Fitting a nanobody to a STAS-like domain

This site posed a mixed chemical problem: a binder had to cover methionine, valine and tyrosine side chains while accommodating the asparagines, aspartates and lysines around them. The target was a STAS-like domain-containing protein from an unclassified Mucilaginibacter. All structures and binding effects here, however believable, were computed rather than measured.

Target sequence: MSIKIVEVINSRNAMFHPDGLKLYTAIINELNNGAKKVQVDFSDIMVLTTQFLNASFGKLMMEKGMVYFYDKVDVISTDHLKTYNEKFNWVVDNIKNKDSYKPFLNMALS

Starting nanobody: QVQLQESGGGLVQPGGSLRLSCAASGTNFRLLNMGWYRQAPGKERELVASITSRDTIAYAESVEGRFTISRDNVKNTLYLQMNSLKPEDTAMYYCRDFNYLSWGQGTQVTVSS

Co-folded model of the target and the binder:
């Protein structure tokens, strides 16, 4: 199953949290419909932000875990986005910190 | 393009240890997010461990505490240290890069008395 982001969000700019949620919903819908794996295609995307990735891949990782994400999602066509890997890794680092940091954060902030 | 070659598989007794290696070439290894998968006979391939280029690590529950993923960016090599091996760990083990979606050819691990 392949999901082309520009078609999901009707834009070449993957920048905003609400558009990230549209991608998240598209991925979950395909998985709930029985897809064993979903390809997420960044073709024609011109701008990418961590805000968009947090709301899409980040949300999936937080809800289902990193192992589930790598088992169910392949990401393709990112070579034209020179900062993709850095932004993806930033999202992963923040998710991992929240999974193991959450009790400490509640203590520090409350 | 990235080329991946696994090695270090073999036959071990239950409770034994093995260290798998995955040599990578054809790209800048230090920037890759990578993982180890395994496929037991009659089962689907499953991720057992992953590591990002910033050393953020995740394990499947079935191997956590027994397996350790690591990387050496000088030798362009991904490792899987497997301790306390059980018969259910018997599988073909594959290295994968998550950036270009390349697979290695696999190395067999057999845990049998």
């Amino acid at each position: 199953m392949s999901i082309k982001i520009v078609e999901v969000i009707n834009s070449r700019n993957a920048m905003f949290h609400p558009d990230g949620l549209k991608l998240y919903t598209a991925i979950i819908n395909e998985l709930n419909n029985g897809a064993k794996k979903v390809q997420v295609d960044f073709s024609d995307i011109m701008v990418l932000t961590t805000q968009f990735l947090n709301a899409s891949f980040g949300k999936l990782m937080m809800e289902k875990g990193m192992v589930y994400f790598y088992d169910k999602v392949d990401v393709i066509s990112t070579d034209h986005l020179k900062t993709y890997n850095e932004k993806f890794n930033w999202v992963v680092d923040n998710i991992k910190n929240k999974d193991s940091y959450k009790p400490f954060l509640n203590m520090a902030l409350s | 393009q990235v080329q991946l070659q696994e090695s270090g598989g073999g036959l071990v007794q239950p409770g034994g240890s093995l260290r798998l290696s995955c040599a990578a070439s054809g790209t800048n290894f230090r920037l890759l997010n990578m993982g180890w998968y395994r496929q037991a006979p009659g089962k689907e391939r499953e991720l057992v461990a992953s590591i990002t280029s910033r050393d953020t690590i995740a394990y499947a529950e079935s191997v956590e505490g027994r397996f350790t993923i690591s990387r050496d960016n000088v030798k362009n090599t991904l490792y899987l240290q497997m301790n306390s091996l059980k018969p259910e760990d018997t599988a073909m083990y594959y290295c994968r890069d998550f950036n270009y979606l390349s697979w290695g050819q696999g190395t067999q691990v057999t845990v049998s008395s």

Numbering is sequential along each chain, not by an antibody scheme. A script chose each swap and applied it to the template, meaning the best design so far.

The first variant was p.Ser50Asp in CDR2, where the serine rested against the target's helical Tyr70. It was a far poorer predicted binder, with no reliable docking arrangement. Burying a carboxylate against an aromatic ring probably cost too much hydration.

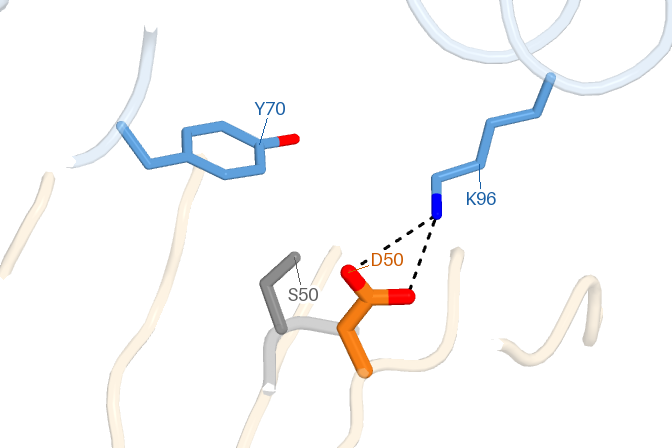
The p.Ser50Asp swap near target Tyr70 and Lys96, with the old side chain gray, the new one orange and target residues blue. In every panel, a dashed line is a polar contact in that particular model; only those that persist from model to model count as bonds in the text.

With p.Ser50Tyr, the same serine beside target Tyr70 became an aromatic residue. This too gave a far poorer predicted binder, and its position on the target was uncertain. The space may suit only something small and neutral.

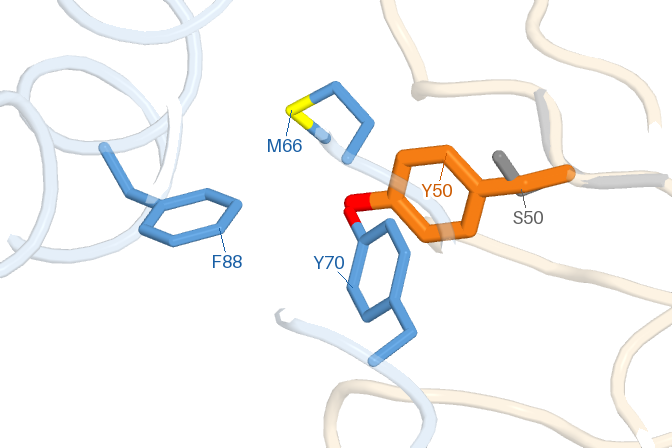
The p.Ser50Tyr variant laid onto the template's pose, with target Met66, Tyr70 and Phe88.

In CDR2, p.Arg54Ser replaced an arginine that lay against target Asn89 and formed a salt bridge with target Asp93. The result was a much poorer predicted binder that could not be placed confidently. Serine presumably lacked both the reach and the charge for that pairing.

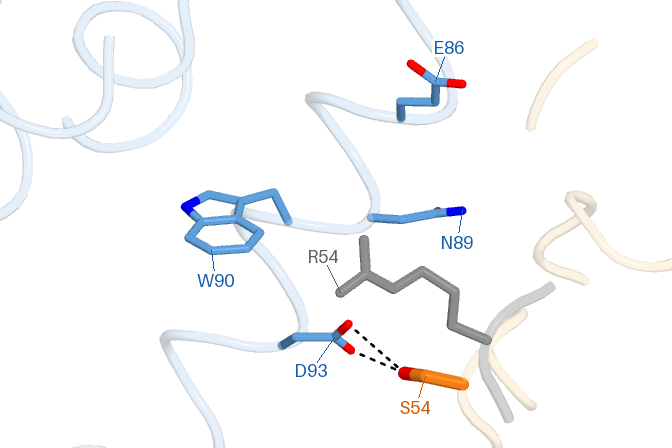
The p.Arg54Ser swap with target Glu86, Asn89, Trp90 and Asp93.

The CDR3 swap p.Tyr100Trp enlarged a ring that only grazed Asp79 in a target loop. The variant was a poorer predicted binder. Tryptophan did lie against the aspartate, but a large, mostly nonpolar ring is probably an unhelpful neighbor for a carboxylate.

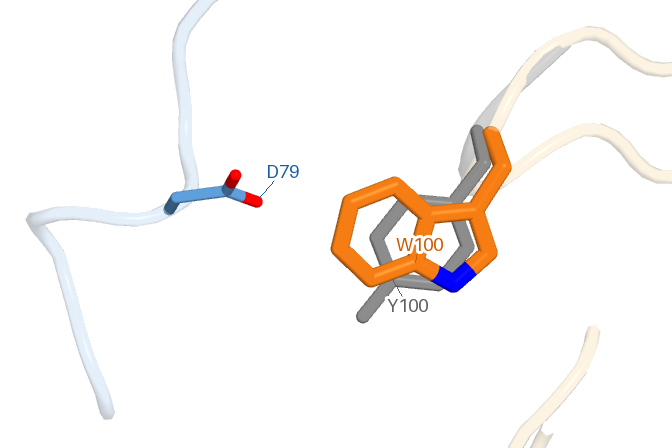
The p.Tyr100Trp swap beside target Asp79.

Also in CDR3, p.Arg96Val removed an arginine that paired with target Asp74 but sat near the like charge of target Lys37. A far poorer predicted binder resulted, without a convincing pose. The salt bridge plausibly mattered more than any repulsion from the lysine.

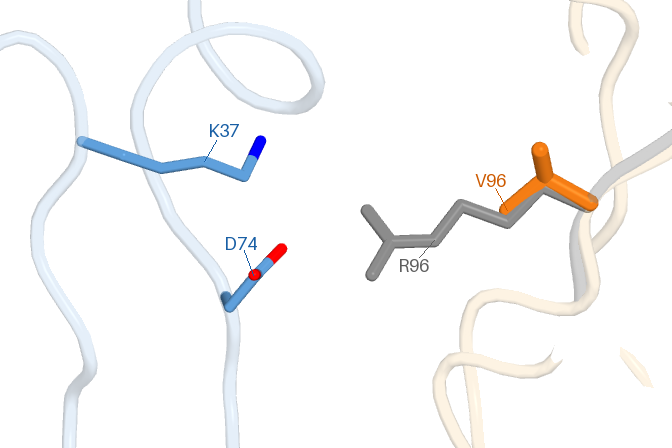
The p.Arg96Val variant overlaid on the template's pose, with target Lys37 and Asp74.

Next, p.Asn99Thr changed a CDR3 asparagine that hydrogen-bonded to target Asn85. This was a better predicted binder and became the template. Threonine bonded to the same partner, so the contacts did not explain the gain, though its branched side chain may have steadied the loop.

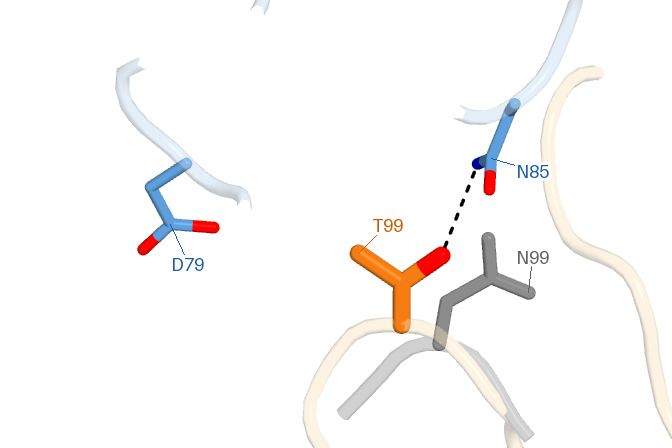
The p.Asn99Thr swap with target Asp79 and Asn85.

In p.Ser53Asp, the outgoing CDR2 serine had a hydrogen bond to target Asn89. The variant was a far poorer predicted binder, and no dependable complex emerged. Aspartate cannot donate a side-chain hydrogen bond as serine can, and nearby target Glu86 may have repelled it.

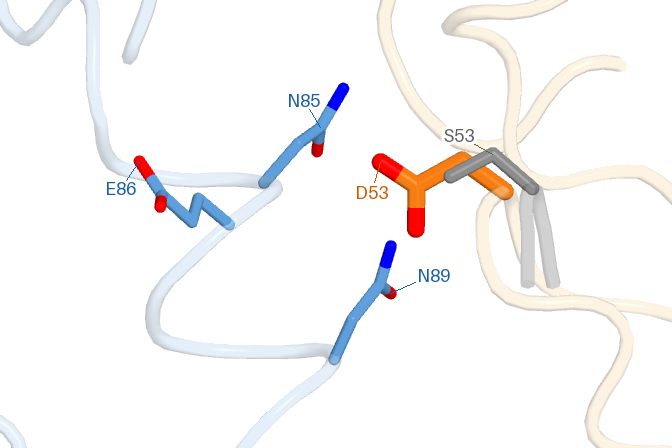
The p.Ser53Asp variant laid onto the template's pose, with target Asn85, Glu86 and Asn89.

The swap p.Phe98Gly removed a CDR3 ring that leaned on target Tyr70. What remained was a much poorer predicted binder with no settled placement. Glycine likely left a cavity and loosened the loop.

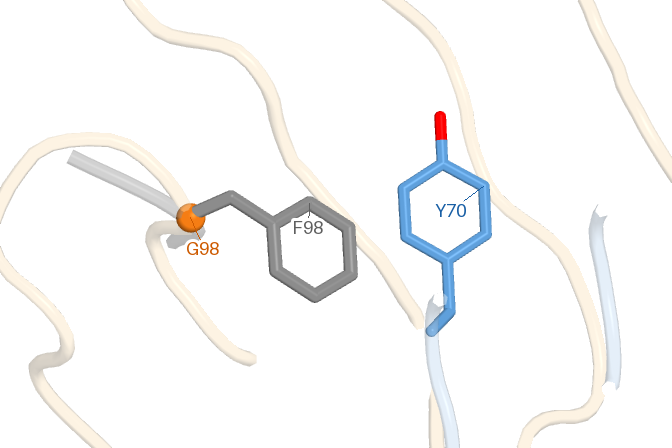
The p.Phe98Gly swap beside target Tyr70.

With p.Thr99Ile, the threonine bonded to target Asn85 gave way to a nonpolar, similarly branched residue. It made a poorer predicted binder. Isoleucine touched Asn85 but could not hydrogen-bond through its side chain, suggesting that branching alone was insufficient in these polar surroundings.

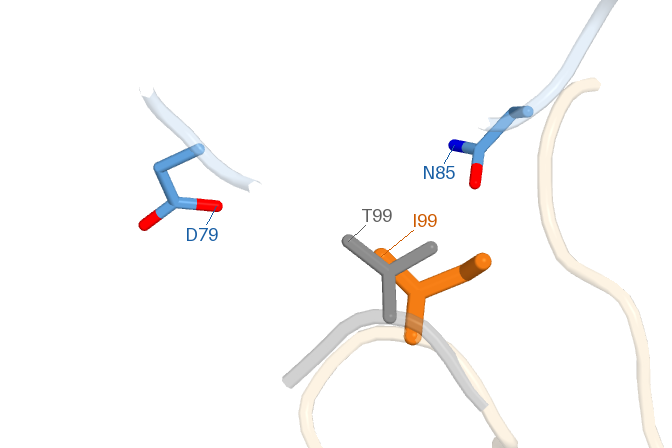
The p.Thr99Ile swap with target Asp79 and Asn85.

Back in CDR2, p.Ala58Val enlarged an alanine in contact with target Met66. The variant was a better predicted binder and took over as the template, with Thr99 retained. Valine still met the methionine, probably filling that hydrophobic space more fully. Elsewhere, the backbone of nanobody Leu31 gained a hydrogen bond to target Asn85, and nanobody Leu101 shifted from target Asp74 to Val75.

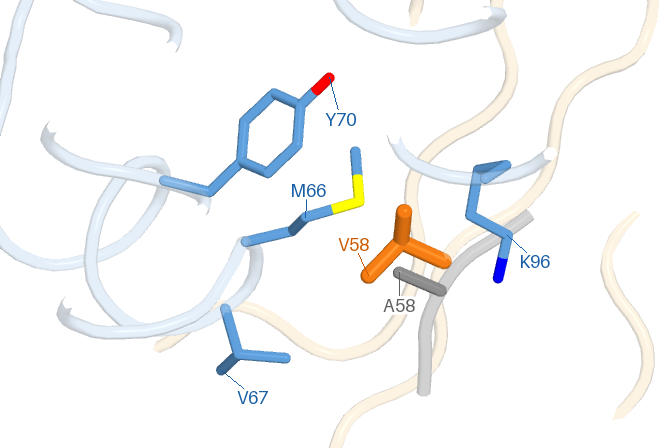
The p.Ala58Val swap with target Met66, Val67, Tyr70 and Lys96.

Then p.Phe98Met exchanged the ring against target Tyr70 for a flexible hydrophobic chain. This was a poorer predicted binder. Methionine kept the contact and nanobody Thr99 settled against target Asn85, but nanobody Ser50 lost touch with Tyr70. Given glycine's larger penalty, hydrophobic bulk seemed to do part of the job here, and a ring did it better.

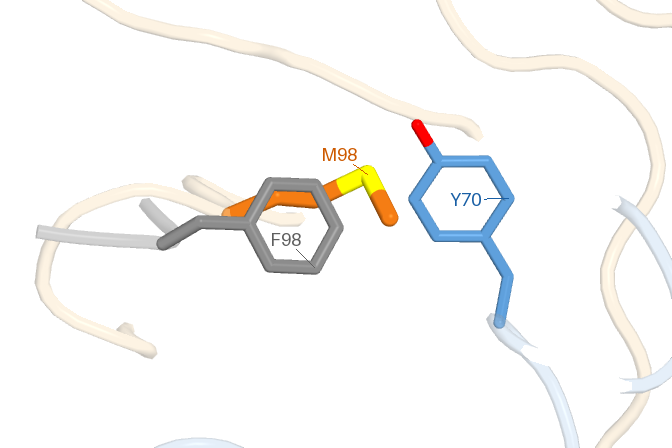
The p.Phe98Met swap beside target Tyr70.

The swap p.Tyr100Lys replaced a tyrosine that by now rested against target Asp79. It produced a better predicted binder, so Lys100 joined Val58 and Thr99 in the template. Lysine formed a salt bridge with Asp79, which likely suited the acid better than either aromatic ring. Nanobody Leu101 moved back from target Val75 to Asp74, nanobody Glu44 stopped packing against target Lys36, and nanobody Thr99 lost its hydrogen bond to target Asn85.

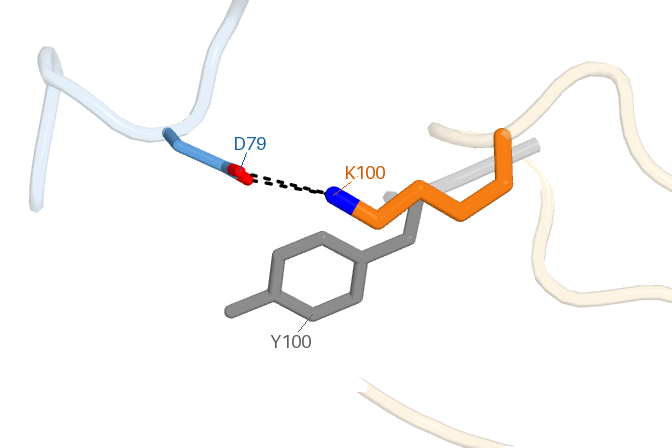
The p.Tyr100Lys swap at target Asp79, with the old binder laid onto the new pose.

With p.Thr99Asn, the original asparagine replaced a threonine now lying against target Tyr84. The variant was a comparable predicted binder, and the template stayed. Asparagine hydrogen-bonded to target Thr78 and Asn85, and nanobody Glu44 regained its packing with target Lys36. Threonine's earlier advantage apparently depended on its surroundings.

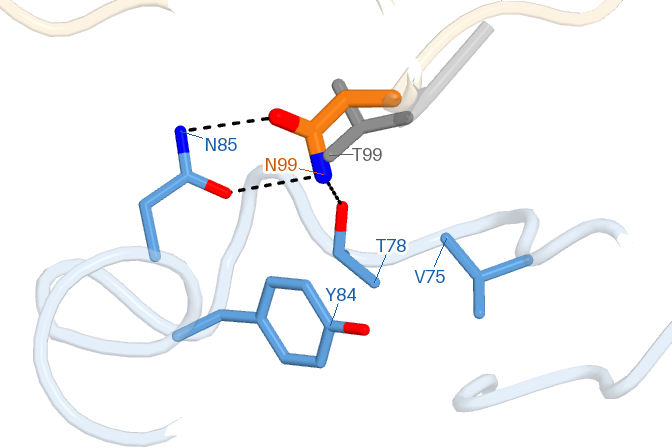
The p.Thr99Asn swap with target Val75, Thr78, Tyr84 and Asn85.

In CDR1, p.Leu32Met altered a leucine that just brushed target Asn85. Neither a better nor a poorer predicted binder, it was not kept. Nanobody Arg54 gained packing against target Asn89, but methionine stayed as peripheral as leucine, which probably explained the indifference.

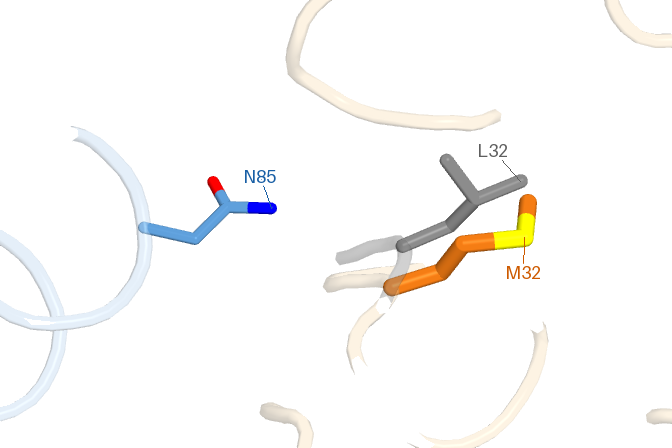
The p.Leu32Met swap near target Asn85.

The CDR2 swap p.Tyr59Ile changed a tyrosine in marginal contact with target Val67. It gave about as good a predicted binder as the template, which stood. Isoleucine also hardly reached the target, so it likely had little influence, although nanobody Val58 picked up contact with target Tyr70.

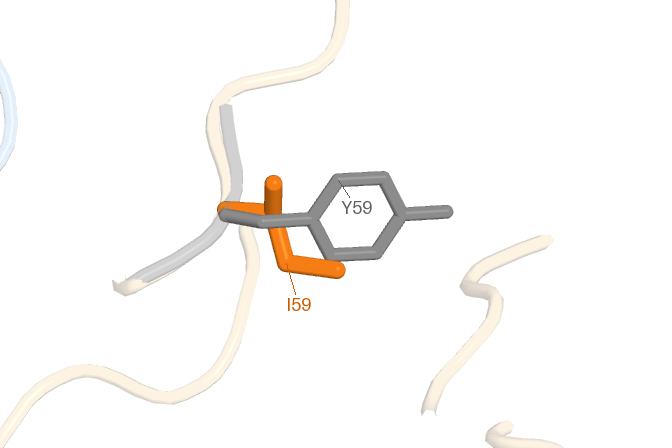
The p.Tyr59Ile swap, with no target residue close enough to draw.

In p.Thr99Gln, a longer amide replaced the threonine against target Tyr84. The outcome was a roughly equivalent predicted binder, and threonine remained. Glutamine hydrogen-bonded to target Thr78 and Asn85 and lay against Tyr84 and Asn85. The cost of ordering and dehydrating it may have canceled those gains.

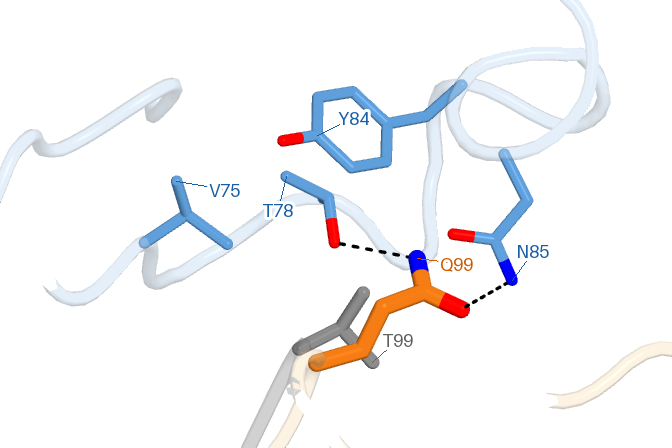
The p.Thr99Gln swap with target Val75, Thr78, Tyr84 and Asn85.

The CDR1 swap p.Asn33Asp put an acid in place of an amide hydrogen-bonded to target Asn89. It was a far poorer predicted binder and lacked a trustworthy pose. Since the shape hardly changed, the new charge or the missing donor was the likely cause.

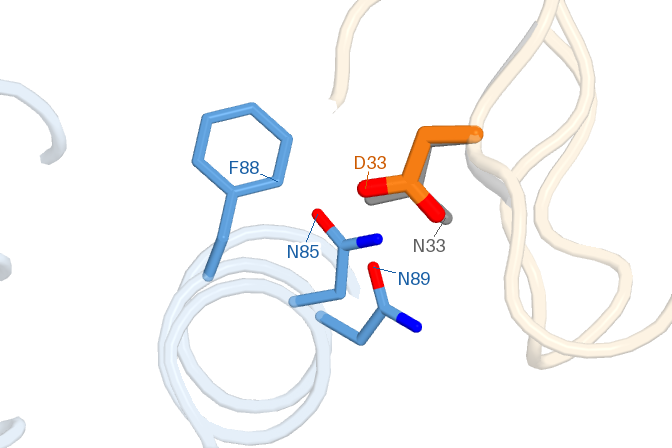
The p.Asn33Asp variant overlaid on the template's pose, with target Asn85, Phe88 and Asn89.

The swap p.Ser50Tyr came up again on the updated template, whose serine still touched target Tyr70. Once more it was a far poorer predicted binder with no clear docking. The intervening swaps had apparently made no room for a ring.

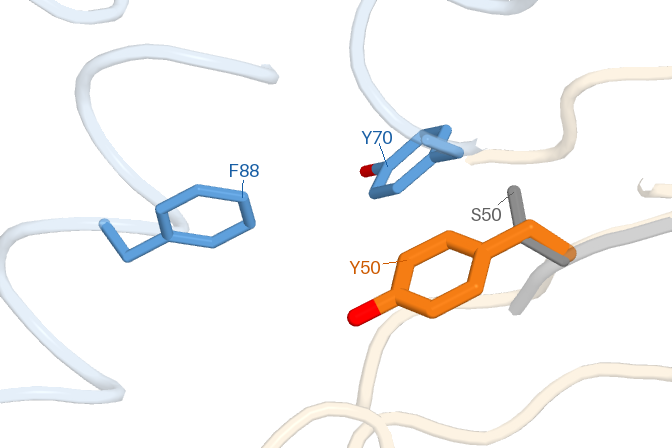
The p.Ser50Tyr swap with target Tyr70 and Phe88.

The best design overall was p.Ala58Val/p.Asn99Thr/p.Tyr100Lys, a far better predicted binder than the starting nanobody, with a confidently modelled interface.

Final sequence: QVQLQESGGGLVQPGGSLRLSCAASGTNFRLLNMGWYRQAPGKERELVASITSRDTIVYAESVEGRFTISRDNVKNTLYLQMNSLKPEDTAMYYCRDFTKLSWGQGTQVTVSS

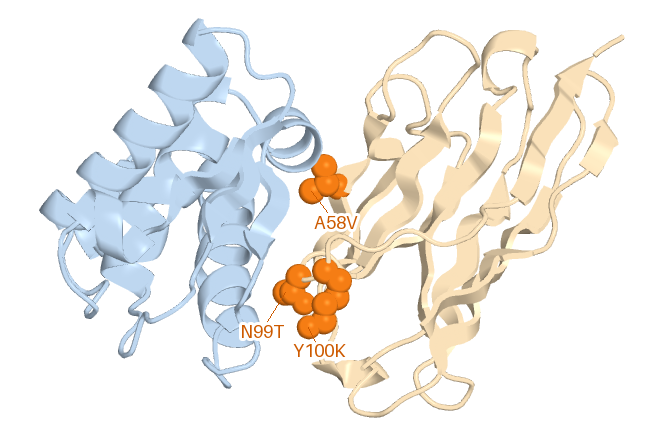
The whole final complex, with the target pale blue, the nanobody pale orange and side chains that differ from the start as orange spheres.

On the hydrophobic patch, the predictions favored a nanobody with small, neutral Ser50 and aromatic Phe98 against target Tyr70, and Val58 against target Met66. They favored positive side chains opposite the target's acids, with nanobody Arg54, Arg96 and Lys100 meeting target Asp93, Asp74 and Asp79, respectively. Target Asn89 was best served by the nanobody's neutral hydrogen-bonding Asn33 and Ser53. Nanobody position 99 ultimately accepted threonine, asparagine or glutamine, while peripheral positions 32 and 59 tolerated the swaps tried.

On the nanobody, the predictions argued against aspartate at 33, 50 or 53, a bulky ring at 50, isoleucine at 99, tryptophan at 100, and giving up either interface arginine or the ring at 98. They generally favored matching charge, size and polarity over simply adding contacts.